# Changing a nanobody against Blautia Prp, step by step

The surface this nanobody covered on Prp, a ribosomal processing cysteine protease from Blautia, combined helix, strand and loop. It offered hydrophobic side chains, exposed backbone, a glutamine and several aspartates.

Target sequence: MTSITLQPDKIVFDGHAGKPEVCHGLSAISQMAAGYLAEKKDSRLNIQSGHLEISDLPGDFWGTDLGQAMVMALCDIADQYPEYVKIRR

Starting nanobody: EVQLVESGGGLVQAGESLRLSCAASGSISEFRMVGWYRQPPGKQREGVAAIVLGTIISYAESVKGRFAISKANAKNTVYLQMNSLRPEDTAVYYCKVLKGRTAYWGQGTQVTVSS

Residues are numbered sequentially along each chain, without an antibody numbering scheme. Every structure and outcome here came from computation, and none from an assay. Each step modified the current lead, initially the starting nanobody.

## Step 1: R32->S + L53->F + S58->G + K96->Y

The binder's R32 formed salt bridges with target D76 and D79, while L53 lay against target V71, C75 and R89. Its S58 gripped the target's G59, D60 and W62, and K96 hydrogen-bonded to target Q68.

The variant was predicted to be far looser than the current lead. It had no reliable placement, and no single change could be blamed.

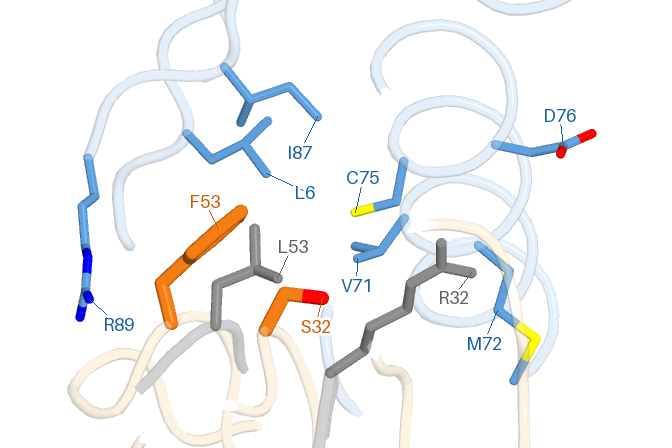
L53->F and R32->S near target V71, C75, D76 and R89, with old side chains gray, new ones orange and target residues blue. These views use one predicted model apiece and draw its polar contacts as dashes; the text follows the consensus of the predictions, so the two can differ.

## Step 2: T102->A

The binder's T102, in CDR3, had no lasting target contact. With alanine, the complex was predicted to form about as readily. A102 also stayed clear, and although binder M33 lost its contact with target Q68, the threonine seemed dispensable. The lead stood.

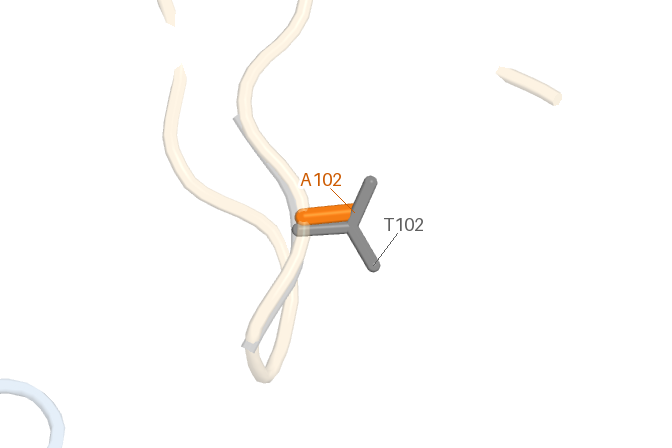
T102->A, with no target residue close enough to draw.

## Step 3: F31->M

The binder's F31, in CDR1, also made no consistent contact. Following the change, modelled binding was about as strong as before. Methionine did not engage the target either, which probably explained the indifference, and F31 stayed.

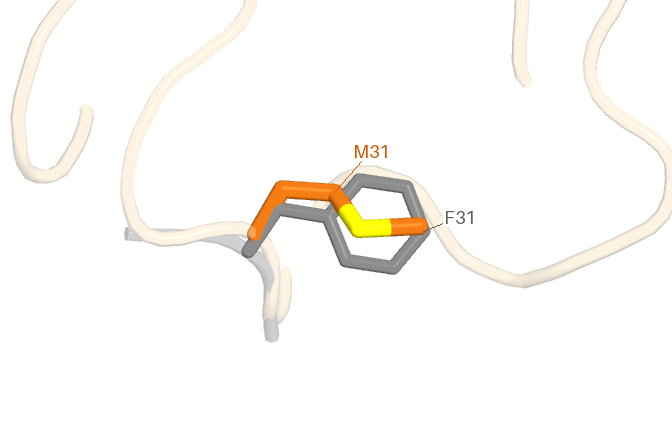
F31->M, with no target residue within drawing range.

## Step 4: Y59->I

The binder's Y59, in CDR2, made backbone-to-backbone hydrogen bonds with target G59 and D60. The prediction was essentially no change in affinity. Isoleucine kept only the G59 bond, while binder S58 gained one to the target's G63 backbone, perhaps compensating. The change was not kept.

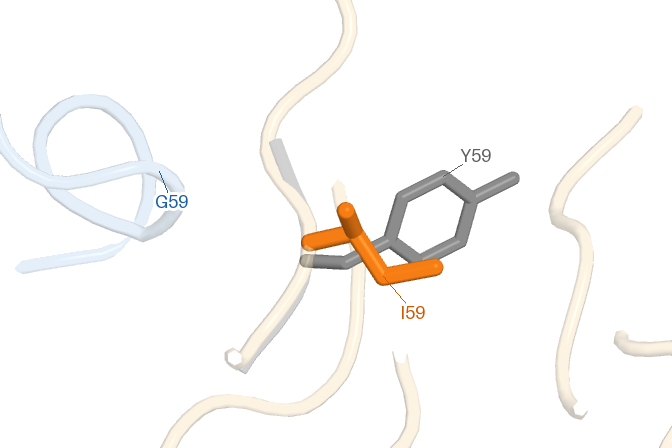
Y59->I beside target G59.

## Step 5: R32->D + I56->V + S58->I + R101->L

The binder's R32 and R101 both paired with target D76. In CDR2, I56 rested on target L6, P8 and W62, and S58 bonded to the target's loop backbone.

This variant was expected to bind far more loosely, and no dependable complex emerged. Removing two positive charges and adding a negative one near aspartates may have hurt, but so may either CDR2 change.

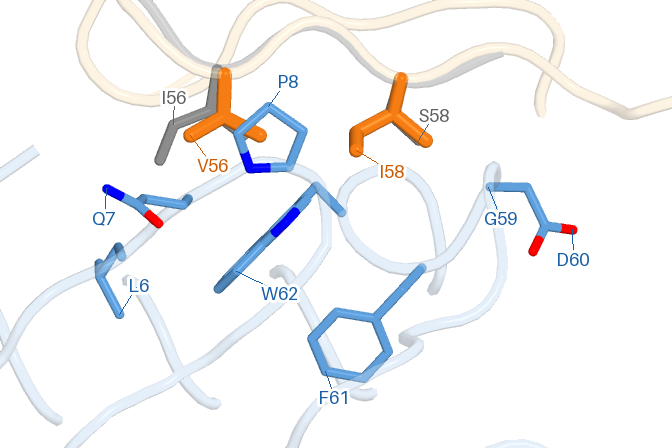
I56->V and S58->I, overlaid on the lead's pose, near target L6, P8, D60 and W62.

## Step 6: R32->K + I56->R + Y59->E + L98->I

On the binder, R32 reached target D76 and D79, I56 covered the patch around target W62, Y59 held the target's loop backbone, and L98 leaned on target Q68.

The complex was predicted to form much less readily, with no trustworthy arrangement. Arginine on a hydrophobic patch was one suspect among the changes.

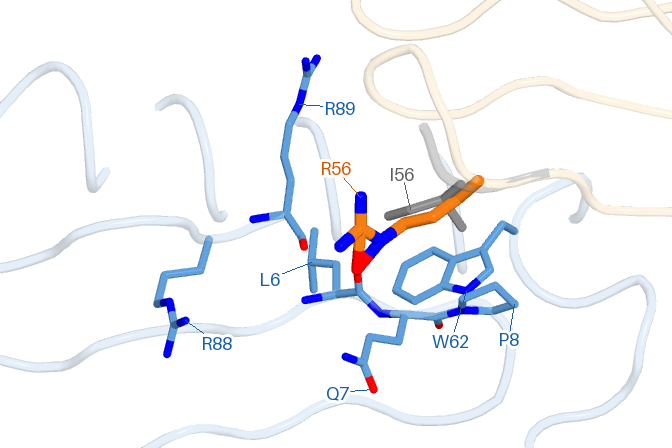
I56->R near target L6, P8, W62, R88 and R89.

## Step 7: K96->R

The binder's K96, in CDR3, hydrogen-bonded to target Q68. With arginine, modelled binding was weaker. The bond survived, so the contacts did not explain the loss; possibly the broader guanidinium group fitted less comfortably.

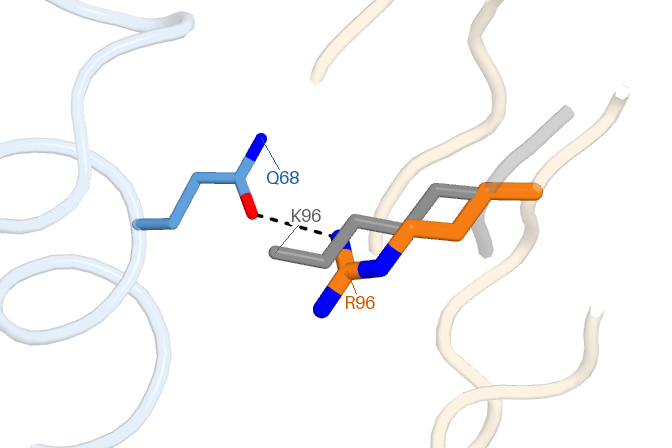
K96->R beside target Q68.

## Step 8: I56->N

The binder's I56 nestled against target L6, P8 and W62. The predicted outcome was a large loss of affinity, and the nanobody could no longer be placed reliably. Asparagine is similar in size but polar, so this patch probably needed a hydrophobic partner. That would also fit step 6.

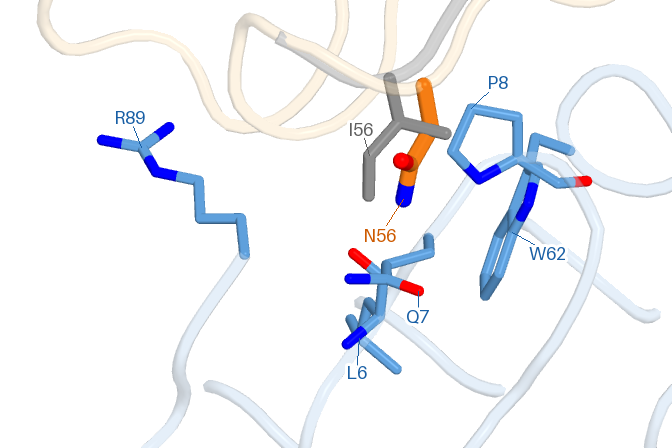
I56->N near target L6, Q7, P8 and W62.

## Step 9: Y59->F

The binder's Y59 held target G59 and D60 through its backbone. Without its hydroxyl, the binder was predicted to be looser than the current lead. Both bonds remained, and isoleucine had been tolerated without a hydroxyl, so the cause was unclear.

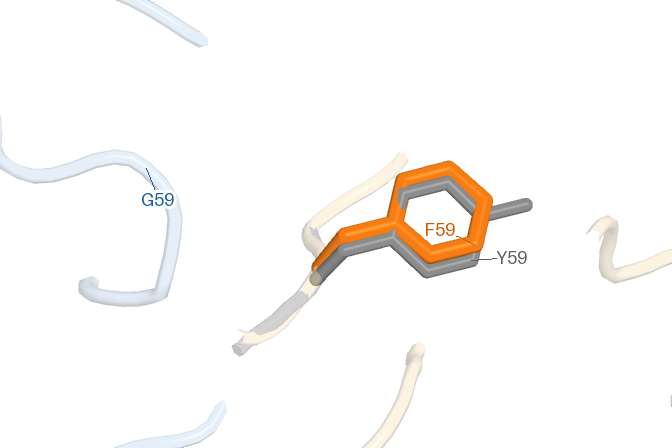
Y59->F beside target G59.

## Step 10: R32->A + V52->L + I56->R + G100->Y

The binder's R32 touched target C75, D76 and D79, while V52 and I56 shared target W62. Its G100 only grazed target M72.

The modelled complex formed far less readily and had no credible geometry. Losing the hydrophobic I56 was a plausible cause given step 8, though the other changes could have contributed.

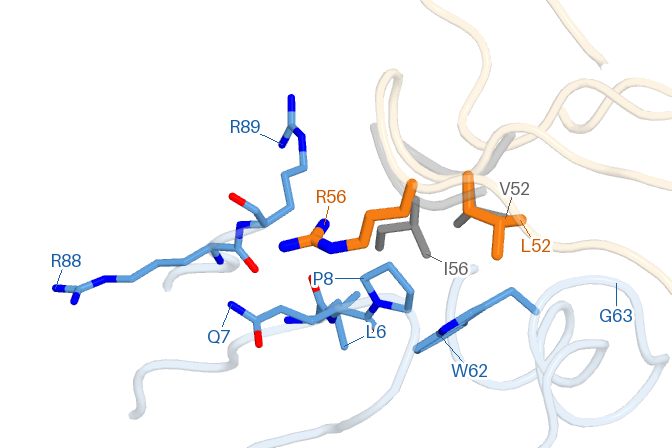
I56->R and V52->L, overlaid on the lead's pose, near target L6, P8, W62 and G63.

## Step 11: R101->Y

The binder's R101, in CDR3, formed a salt bridge with target D76. Following the change, the nanobody was predicted to bind more weakly. Tyrosine hydrogen-bonded to D76 and pressed against target M72, which apparently did not make up for the arginine. The starting design remained the lead.

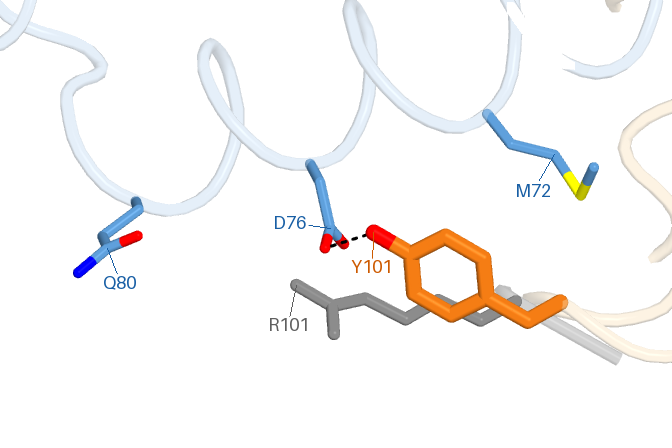
R101->Y near target M72, D76 and Q80.

## Step 12: R32->K

The binder's R32, in CDR1, lay on target C75 and bridged to D76 and D79. The prediction was a gain of affinity, and this variant became the current lead.

Lysine kept the C75 contact but neither salt bridge, so the contacts did not account for the gain. Those bridges were apparently optional; exposed ion pairs often contribute little because water competes for both partners.

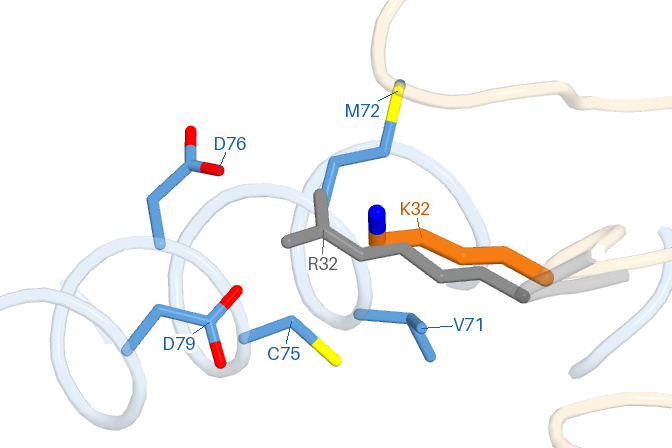
R32->K near target C75, D76 and D79.

## Step 13: S58->Y

In the current lead, binder S58 hydrogen-bonded to the target's G59 backbone and sat against W62. The variant was predicted to be far looser, with no settled position on the target. A small hydroxyl suits a close approach to backbone, and tyrosine was probably too bulky.

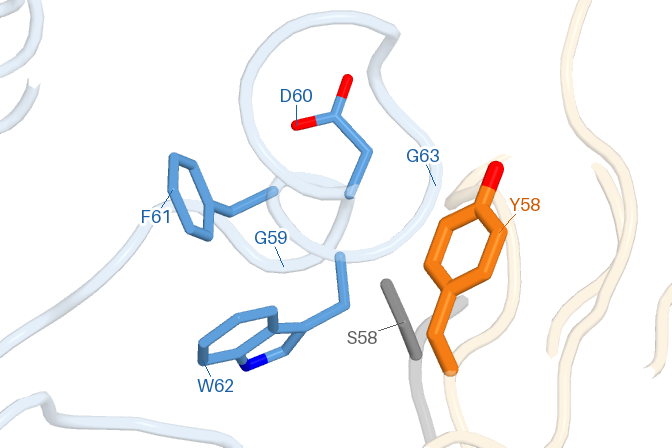
S58->Y near target G59, D60, W62 and G63.

## Step 14: L98->V

The binder's L98, in CDR3, rested on target Q68. With valine, the complex was predicted to form less readily. V98 touched target M72 instead, suggesting that leucine's extra reach toward Q68 mattered. Leucine stayed.

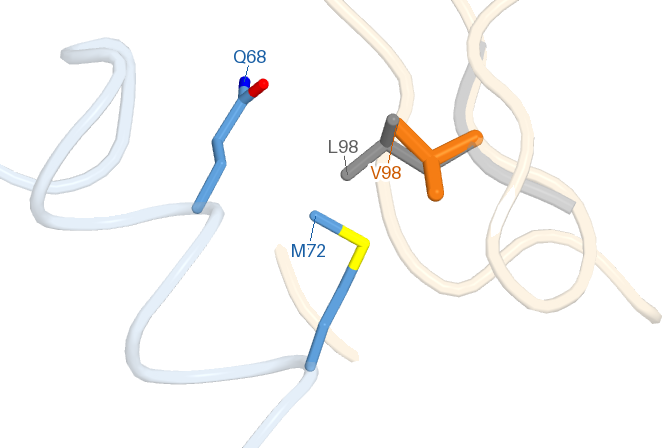
L98->V near target Q68 and M72.

## Step 15: R101->H

The binder's R101 still paired with target D76. Following the change, modelled binding was stronger, and H101 joined K32 in the lead.

Histidine hydrogen-bonded to D76 and lay against target M72. Tyrosine had made similar contacts and fared worse, so perhaps the smaller ring fitted better, although tyrosine was tried before K32 was in place.

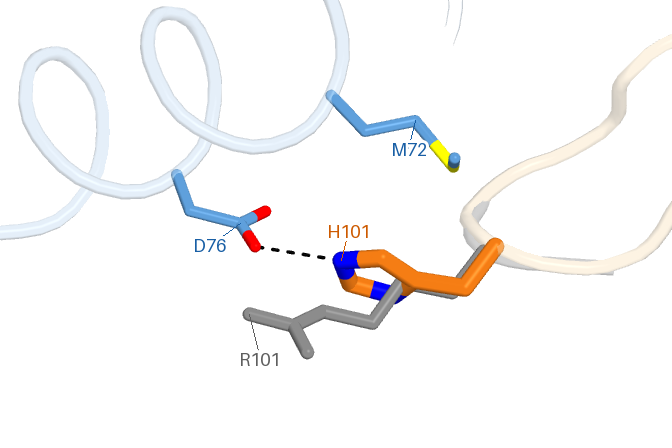
R101->H near target M72 and D76.

## Step 16: M33->S + G54->D + Y59->I + K99->Y

The binder's M33 leaned on target Q68, and Y59 bonded to the backbone of target G59 and D60. Its G54 and K99 had no persistent contacts.

Affinity was predicted to rise, and all four changes were carried forward. S33 hydrogen-bonded to Q68, D54 brushed target R89, I59 kept the G59 bond, and Y99 stayed clear.

Elsewhere, binder I56 reached target Q7, and S58 traded its bond to target G59 for one to G63. Binder Y37 lost its bond to Q68, and L53 left target C75. The new polar partner for Q68 may have helped, but no change could be credited alone.

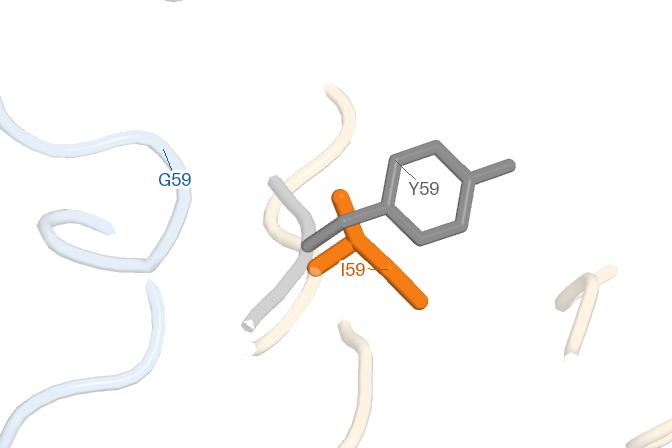
Y59->I beside target G59.

## Step 17: K32->Y + I59->Y + Y99->K + H101->R

The binder's K32 touched target C75, and I59 bonded to target G59. Its Y99 had no regular contact, and H101 now only skimmed target M72.

The variant was predicted to be on par with the current lead, which stayed. Y32 covered target M72 and C75 and hydrogen-bonded to D79, while R101 regained the D76 salt bridge. Binder Y59 made only faint contact, K99 remained clear, and binder V52 slipped off target W62. Gains and losses may have cancelled.

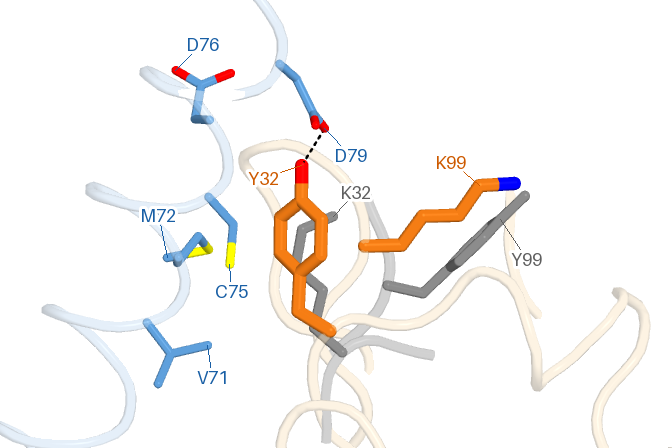
K32->Y and Y99->K, with target M72, C75, D76 and D79 drawn.

## What this target wants from a binder

The best design came from step 16 and was predicted to bind far more strongly than the start, with a confidently modelled interface. It carried R32->K + M33->S + G54->D + Y59->I + K99->Y + R101->H.

Final nanobody: EVQLVESGGGLVQAGESLRLSCAASGSISEFKSVGWYRQPPGKQREGVAAIVLDTIISIAESVKGRFAISKANAKNTVYLQMNSLRPEDTAVYYCKVLYGHTAYWGQGTQVTVSS

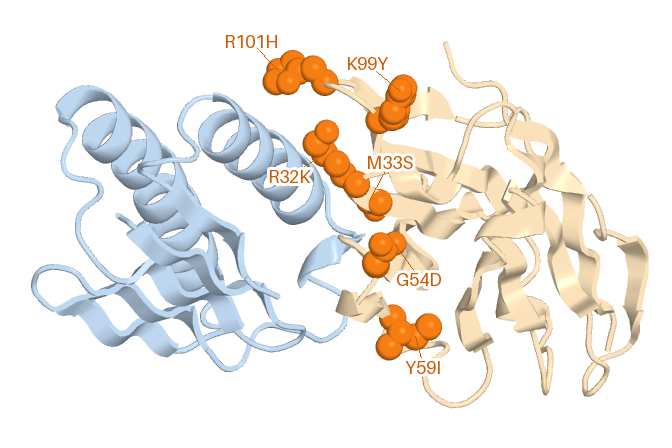
The final complex, with the target pale blue, the binder pale orange and changed side chains as orange spheres.

The predictions favored hydrophobic CDR2 side chains, with binder I56 on target L6, P8 and W62, V52 on W62 and V71, and L53 on V71 and R89. Of these, only I56 was tested alone. Nearby, a small serine at binder position 58 and the backbone at 59 bonded to the target's backbone.

Around target Q68, the favored binder offered hydrogen bonds from K96 and S33 and packing from L98, while framework Y37 held target G63. Lysine at binder position 32 and histidine at 101 were preferred to arginine, despite the lost salt bridges.

The predictions argued against a polar residue at binder position 56 and bulk at 58 most strongly, and also against phenylalanine at 59, arginine at 96, valine at 98 and tyrosine at 101.